Scientist: The target is a bacterial DUF4476 domain-containing protein.

Target sequence: MRKMIPTLVAMFALMTSQAGELYVKINTTPGSYYATFENQAVYNNSGVFRFFELTGGHSNLLVRHQVSQQILANVYISVPYNRRVIGEINAYGQFVLIESQPLNYISWYAQQNPFVVQNHPGICPPMTHPIGMMSYQQLSEADYQAFLKHVEDEVFDSGKLATAQNFVKKTRMSAEQIKGIADEFTFDESRLKWAKFAYDYCYNPANYYKLDDSFTFWSNRNALKAYVANK

Starting minibinder: MSLEENFELAEKFLRLGEKATPEEMKEAYYAAKRIVQHFQSSPEPPTPDEYRRLKNAFAVLKAFKKSPELRAVLQ

Here is the predicted structure of the unmutated complex.
Amino acid sequence: MRKMIPTLVAMFALMTSQAGELYVKINTTPGSYYATFENQAVYNNSGVFRFFELTGGHSNLLVRHQVSQQILANVYISVPYNRRVIGEINAYGQFVLIESQPLNYISWYAQQNPFVVQNHPGICPPMTHPIGMMSYQQLSEADYQAFLKHVEDEVFDSGKLATAQNFVKKTRMSAEQIKGIADEFTFDESRLKWAKFAYDYCYNPANYYKLDDSFTFWSNRNALKAYVANK
Amino acid sequence: MSLEENFELAEKFLRLGEKATPEEMKEAYYAAKRIVQHFQSSPEPPTPDEYRRLKNAFAVLKAFKKSPELRAVLQ
């Protein structure tokens, strides 16, 4: 039973790396407000509230004056996965949608970088992998999720890395599955070691660019790109 | 403490990993919380570079969420 609580937190943490955002501006007289959404609270005088790492779906946005506790807005808002919802609270306490945009900030940046967006099809060996893509069997989603739980249960990145490396030698993964495991690591050093190792077992290497979003620092993204380019 | 100082503390922890001292772990946690709080209420949204570094703060908080050993450092 106690293992389930850390596991659930780890699974939700993995989901929140792809979760939504809500940006709200109060279109009223400046004052000391606070806003709550998805059990997050933001306090400020600016009338601007941003909620990050949302789990997706629906919640109430409640905006109150900090001193009087007057409710300025109490509105039910949907923030889908991978979306940034931007809106205003008008003088009548209504949420007015301004824009909904994807959370692909890093993907947008990668596409605008001329050295990344040169649109060279994935330059893999003609065979694509030592084992060949035709000889692999896709890991089922259920089997993948069960394995992901084993990786999550490891406390430190060294244990996660050893577990993942041993497993992927016996199977084949998509770039998306490899990314999901990379996201379980705390540190870019571990993510890079994993991404380099797992490349040889990836059955869709054209999608490996998606791992760029897993790295905290540009140097590690570039190291992976250089590694992949020389395979 | 300035935003840049908080970024550096959070990012130092991400570089050190398991080699970080308990003090460095604790500093990174609170730096990450201050970074998130800053962008939650700042009049201006994060710039592209700031958003990338904000995601470093998310990574620090996620590490603490996943690890009882890290949380124990906070007492």

Every structure and binding outcome here is a model's prediction, not a measurement.

The first trial mutates binder glutamate 18 to aspartate and lysine 66 to asparagine. Neither original residue touches the target consistently. Does the pair gain affinity?

Colleague: No, predicted affinity is about unchanged. The binder shifts, but neither replacement finds a steady partner, which probably explains the indifference. The starting design remains the incumbent.

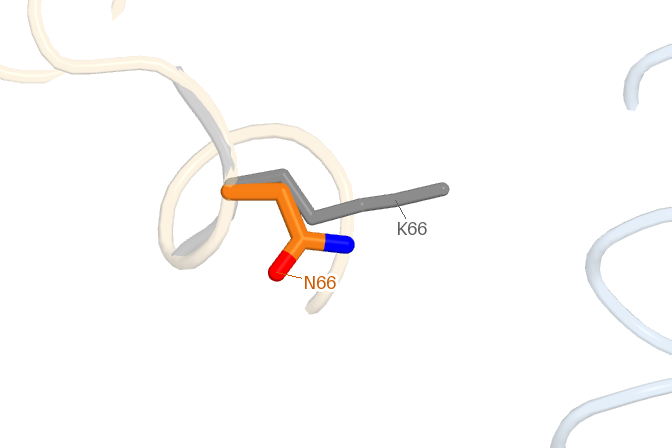
Lysine 66 to asparagine, with the old binder overlaid on the new pose and no target residue near enough to draw; close-ups show old side chains gray, new ones orange and target residues blue. Each close-up shows one of several predicted models, with close polar atoms joined by dashes; some don't hold up in repeat predictions, and the text doesn't count them.

Scientist: Binder Phe39, in helix 2, rests against target Phe52 and hydrogen-bonds through its backbone to target Arg50. Is phenylalanine 39 to tyrosine tighter or looser than the incumbent?

Colleague: Neither; modelled affinity roughly matches. Tyr39 keeps both interactions despite a shift in pose. The ring apparently does the same job and the hydroxyl adds little, so Phe39 stays.

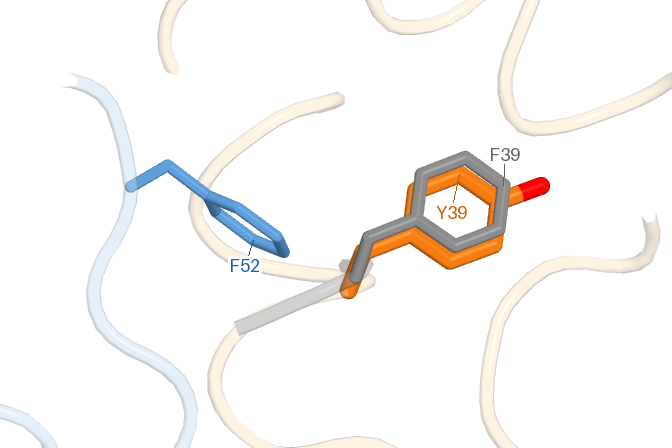
Phenylalanine 39 to tyrosine, beside target Phe52.

Scientist: Binder Tyr51, in helix 3, lies against target Glu21 and hydrogen-bonds to it. Can I order tyrosine 51 to tryptophan without worrying about losing binding?

Colleague: No, binding is predicted to drop sharply. The model cannot place this variant reliably, so its contacts are unknown. Tryptophan is bulkier and lacks the hydroxyl, and may be unable to meet Glu21 as tyrosine does. Tyr51 stays.

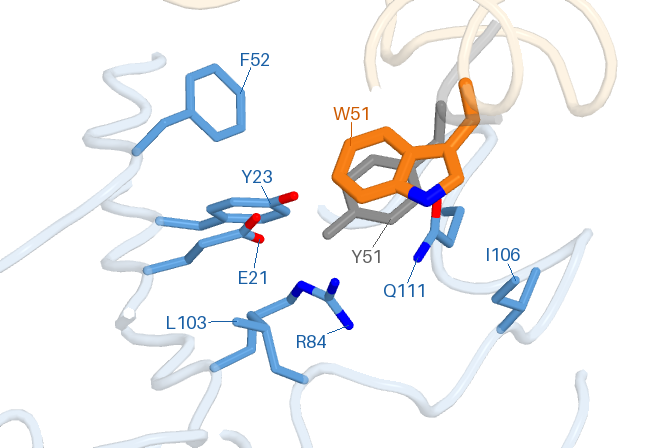
Tryptophan replacing tyrosine 51, among target residues including Glu21, Tyr23, Arg84 and Ile106.

Scientist: Next come binder tyrosine 51 to serine and asparagine 56 to leucine, where Asn56 leans on target Thr216. Does this combination raise affinity?

Colleague: No, it lowers predicted affinity and is discarded. In the shifted pose, Ser51 loses target Glu21 and only grazes Arg84. Leu56 touches target Thr216 and Phe217, and binder Ser41 gains a hydrogen bond to target Asn44. Serine's short reach is a plausible cause, though the two mutations are not separated.

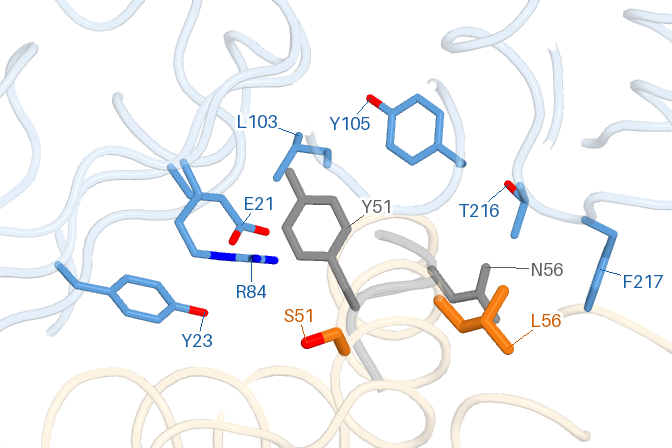
Tyrosine 51 to serine and asparagine 56 to leucine, with target Glu21, Arg84, Thr216 and Phe217.

Scientist: Binder Glu11, in helix 1, touches target Phe217, while binder Arg52 sits near the like charge of target Arg221. Is glutamate 11 to tryptophan with arginine 52 to tryptophan tighter or looser?

Colleague: Much looser, by prediction, and no dependable pose emerges. Removing a repulsion could help in principle, but two bulky rings may disrupt the fit or the binder's fold. Neither can be blamed individually, and neither is kept.

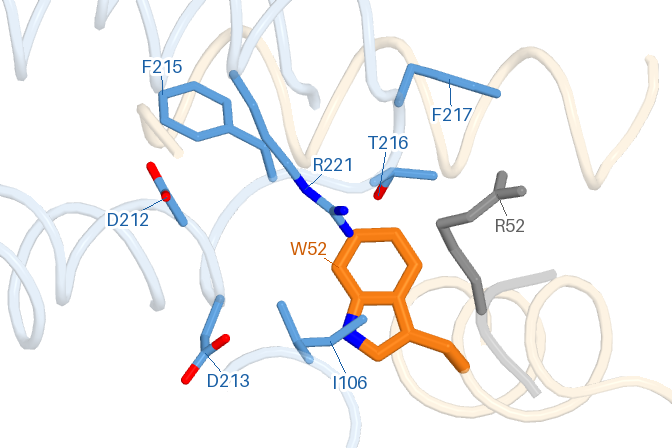
Arginine 52 to tryptophan, overlaid on the earlier pose near target Thr216, Phe217 and Arg221.

Scientist: Binder Pro43, in the loop after helix 2, makes a backbone hydrogen bond to target Arg50. Can I order proline 43 to leucine without losing binding?

Colleague: Yes, predicted binding improves, making this the incumbent. Leu43 keeps that bond, and as the pose adjusts, binder Ser41 gains a hydrogen bond to target Asn44 and binder Ser42 gains one to Arg50. Removing proline's backbone constraint may let these serines settle against the target.

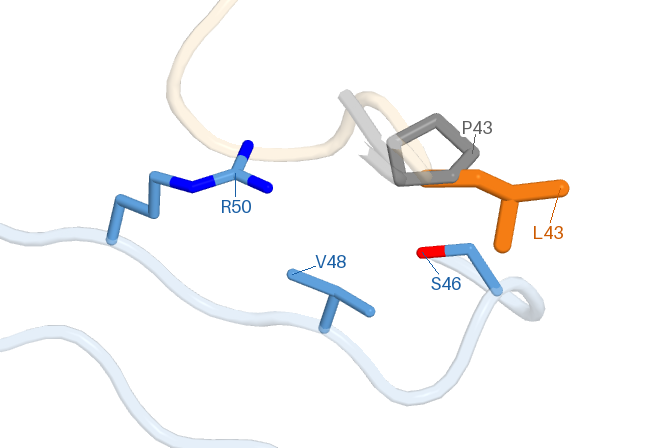
Proline 43 to leucine, near target Ser46, Val48 and Arg50.

Scientist: Binder Gln40 nestles against target Val42 and Phe52 and pairs backbone to backbone with Arg50. Binder Glu69, in helix 4, has no steady contact. Does glutamine 40 to phenylalanine with glutamate 69 to aspartate gain affinity?

Colleague: No, computed affinity falls steeply, with no trustworthy pose, so both are dropped. I suspect a rigid ring at position 40 crowds the backbone pairing, but this trial does not isolate it.

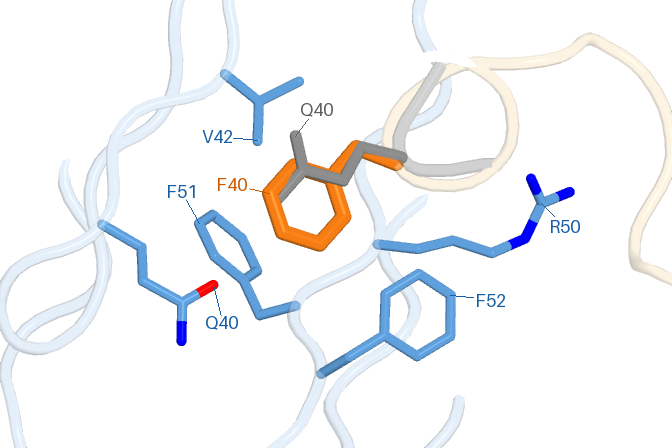
Glutamine 40 to phenylalanine, overlaid on the earlier pose near target Val42, Arg50 and Phe52.

Scientist: Binder Ser42 hydrogen-bonds to target Arg50 through both backbone and side chain. Is serine 42 to glutamine tighter or looser?

Colleague: Looser, according to the model. The pose moves and Gln42 retains only the backbone bond. Glutamine is polar too, but probably too long to put its oxygen where serine's hydroxyl sits. Ser42 stays.

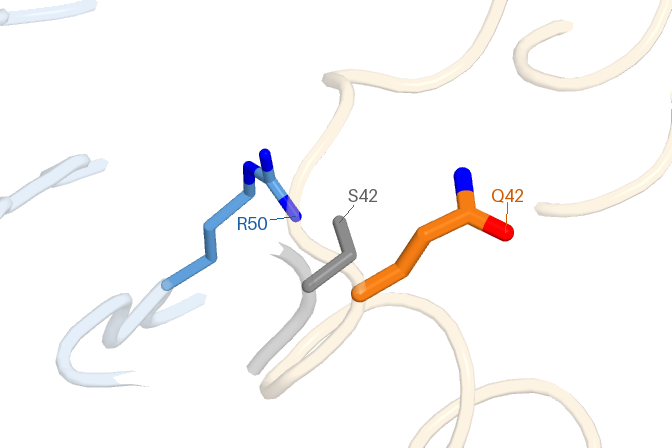
Serine 42 to glutamine, beside target Arg50.

Scientist: Back at binder Glu69, which has no regular partner on the target, can I safely order glutamate 69 to leucine?

Colleague: Yes, binding is expected to hold about steady. The pose shifts, but Leu69 finds no lasting contact either, so its hydrophobic surface seems to go unused. The incumbent stands.

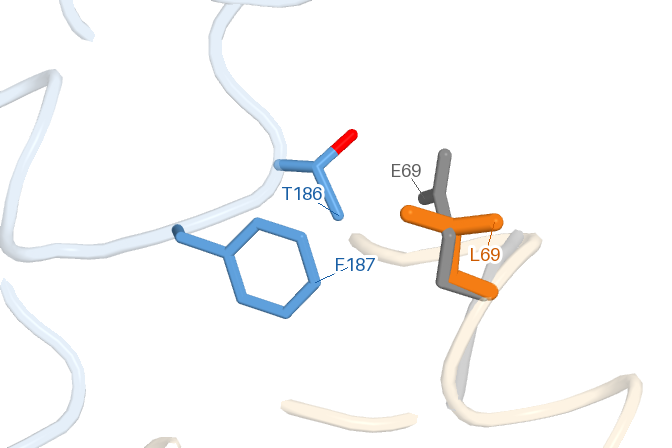
Glutamate 69 to leucine, with the old binder overlaid on the new pose, near target Thr186 and Phe187.

Scientist: Binder Phe58, in helix 3, presses against target Phe52 and Glu53. Is phenylalanine 58 to leucine a gain-of-affinity mutation?

Colleague: Yes, predicted affinity improves, and Leu58 joins the incumbent. It touches the same residues in a shifted pose. The contacts alone don't explain the gain, though a smaller, more flexible hydrophobic group may let the helix seat more comfortably.

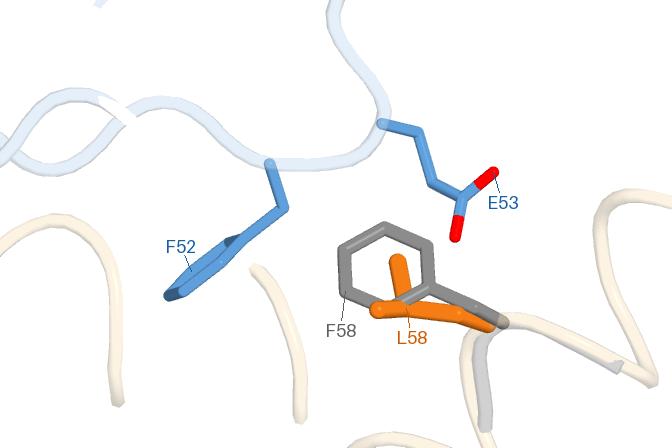
Phenylalanine 58 to leucine, with the old binder overlaid on the new pose, beside target Phe52 and Glu53.

Scientist: In the binder's loops, Pro45 brushes target Tyr23 and Arg50, and Ser67 brushes target Met11. Is proline 45 to glycine with serine 67 to threonine tighter or looser?

Colleague: Tighter in the prediction, so both are carried forward. The binder repositions, Gly45 forms a backbone-to-backbone hydrogen bond with target Gln111, and Thr67 lightly touches target Thr7 and Met11. Glycine offers flexibility and a backbone NH that proline lacks, which could explain the gain, but the credit belongs to the pair.

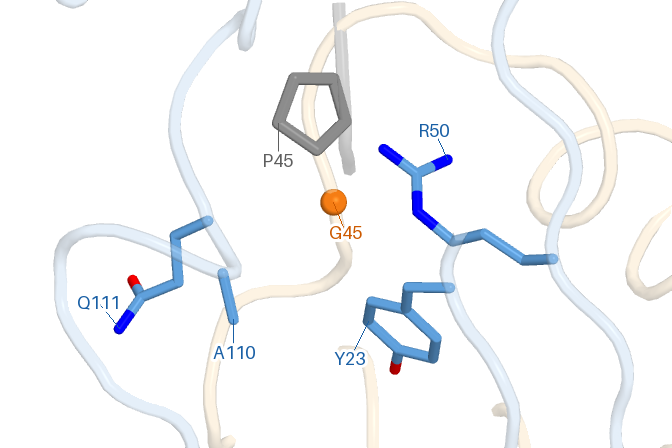
Proline 45 to glycine, with target Tyr23, Arg50, Ala110 and Gln111.

Scientist: Binder Val60, in helix 3, makes no consistent target contact. Can I order valine 60 to leucine without risking binding?

Colleague: Yes, modelled binding stays about level. Leu60 makes no steady contact either, so the extra carbon apparently buys nothing here. The incumbent keeps valine.

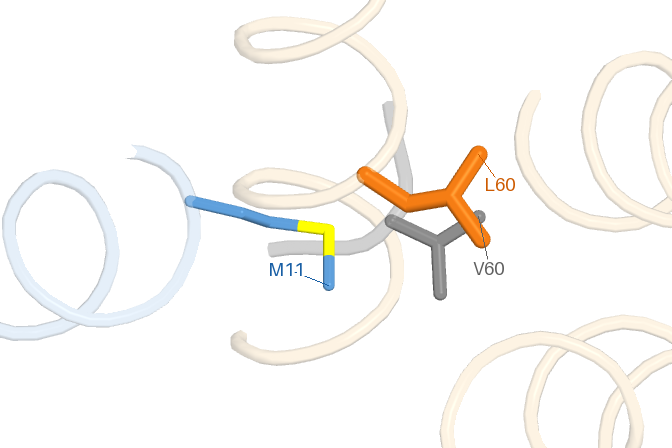
Valine 60 to leucine, near target Met11.

Scientist: Now binder valine 60 to leucine comes with glutamate 11 to aspartate. In the incumbent, neither Val60 nor Glu11 steadily touches the target. Do they gain affinity together?

Colleague: Yes, computed affinity improves, and this becomes the incumbent. Neither new residue makes steady contact, but binder Pro48 now meets target Gln111, and binder Lys55 forms a salt bridge with target Glu53. Since Leu60 alone changes little, Asp11 or the combination seems responsible. The effect looks indirect, and the contacts don't reveal how it arises.

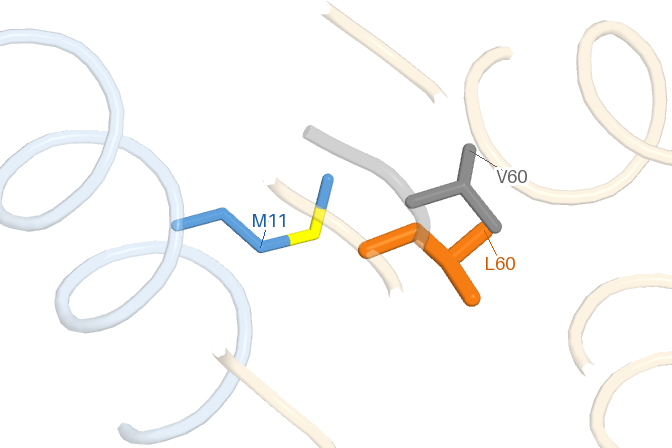
Valine 60 to leucine in the double mutant, near target Met11.

Scientist: Binder Ser41, at the end of helix 2, tucks against target Asn44, hydrogen-bonds to it, and makes a backbone hydrogen bond to target Ser46. Is serine 41 to glutamine tighter or looser?

Colleague: It is predicted to be far looser. Gln41 still touches Asn44, but the hydrogen bonds vanish. As the pose shifts, binder Leu43 loses target Asn113 and Phe115, and binder Glu44 also loses Asn113. The longer side chain probably pushes the loop out of position. Ser41 stays.

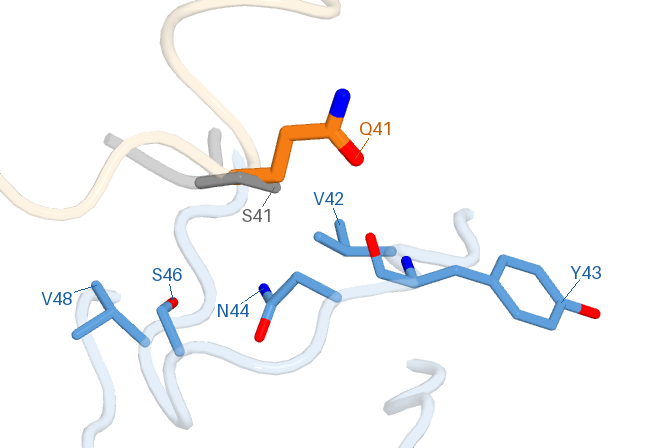
Serine 41 to glutamine, near target Val42, Tyr43, Asn44, Ser46 and Val48.

Scientist: Binder Tyr51 now hydrogen-bonds to target Glu21 and Arg84 and lies against both, along with Ile106. Can I order tyrosine 51 to threonine without losing binding?

Colleague: No, expect a large drop. Thr51 has no steady contact, and the pose changes. Binder Leu43 loses target Arg50, Asn113 and Phe115. Binder Glu44 touches target Gln118, while binder Gly45 and Pro46 form backbone bonds with target Pro114 and Gln118, respectively, evidently without compensating. Taken with serine and tryptophan, this suggests the site needs both tyrosine's shape and its distant hydroxyl. The incumbent stands.

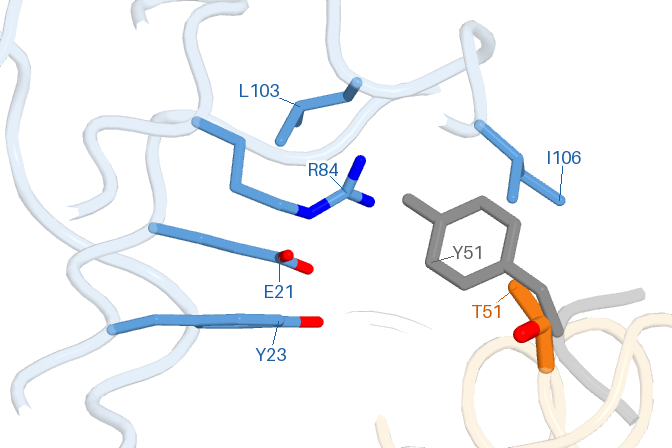
Tyrosine 51 to threonine, with target Glu21, Tyr23, Arg84, Leu103 and Ile106.

Scientist: Which design comes out best overall?

Colleague: The one carrying Asp11, Leu43, Gly45, Leu58, Leu60 and Thr67. It is predicted to bind far better than the start, with a confidently modelled interface.

Its sequence is: MSLEENFELADKFLRLGEKATPEEMKEAYYAAKRIVQHFQSSLEGPTPDEYRRLKNALALLKAFKKTPELRAVLQ

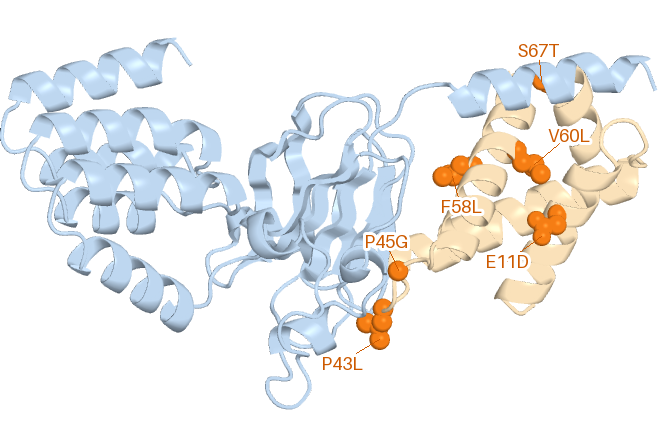
The final complex, with the target pale blue, the binder pale orange and side chains that differ from the start as orange spheres.

Scientist: So what does this target want from a binder?

Colleague: The predictions favor a close fit around target Arg50, which hydrogen-bonds to the backbone of binder residues 39, 40, 42 and 43. Small hydroxyl side chains suit binder positions 41 and 42, reaching target Asn44 and Arg50. The loop fares better with Leu43, which ends up against target Asn113 and Phe115. Gly45, introduced alongside Thr67, pairs with target Gln111.

Target Phe52 is covered by binder Phe39, Gln40, Leu54 and Leu58, with tyrosine tolerated at 39 and leucine preferred over phenylalanine at 58. Binder position 51 calls for tyrosine, bridging target Glu21 and Arg84, while binder Lys55 and Lys62 complement the charge of target Glu53.

The predictions argue against lengthening either serine to glutamine, or swapping Tyr51 for something shorter or bulkier. They also advise caution with large rings at binder positions 11, 40 and 52, although those appear only in double mutants.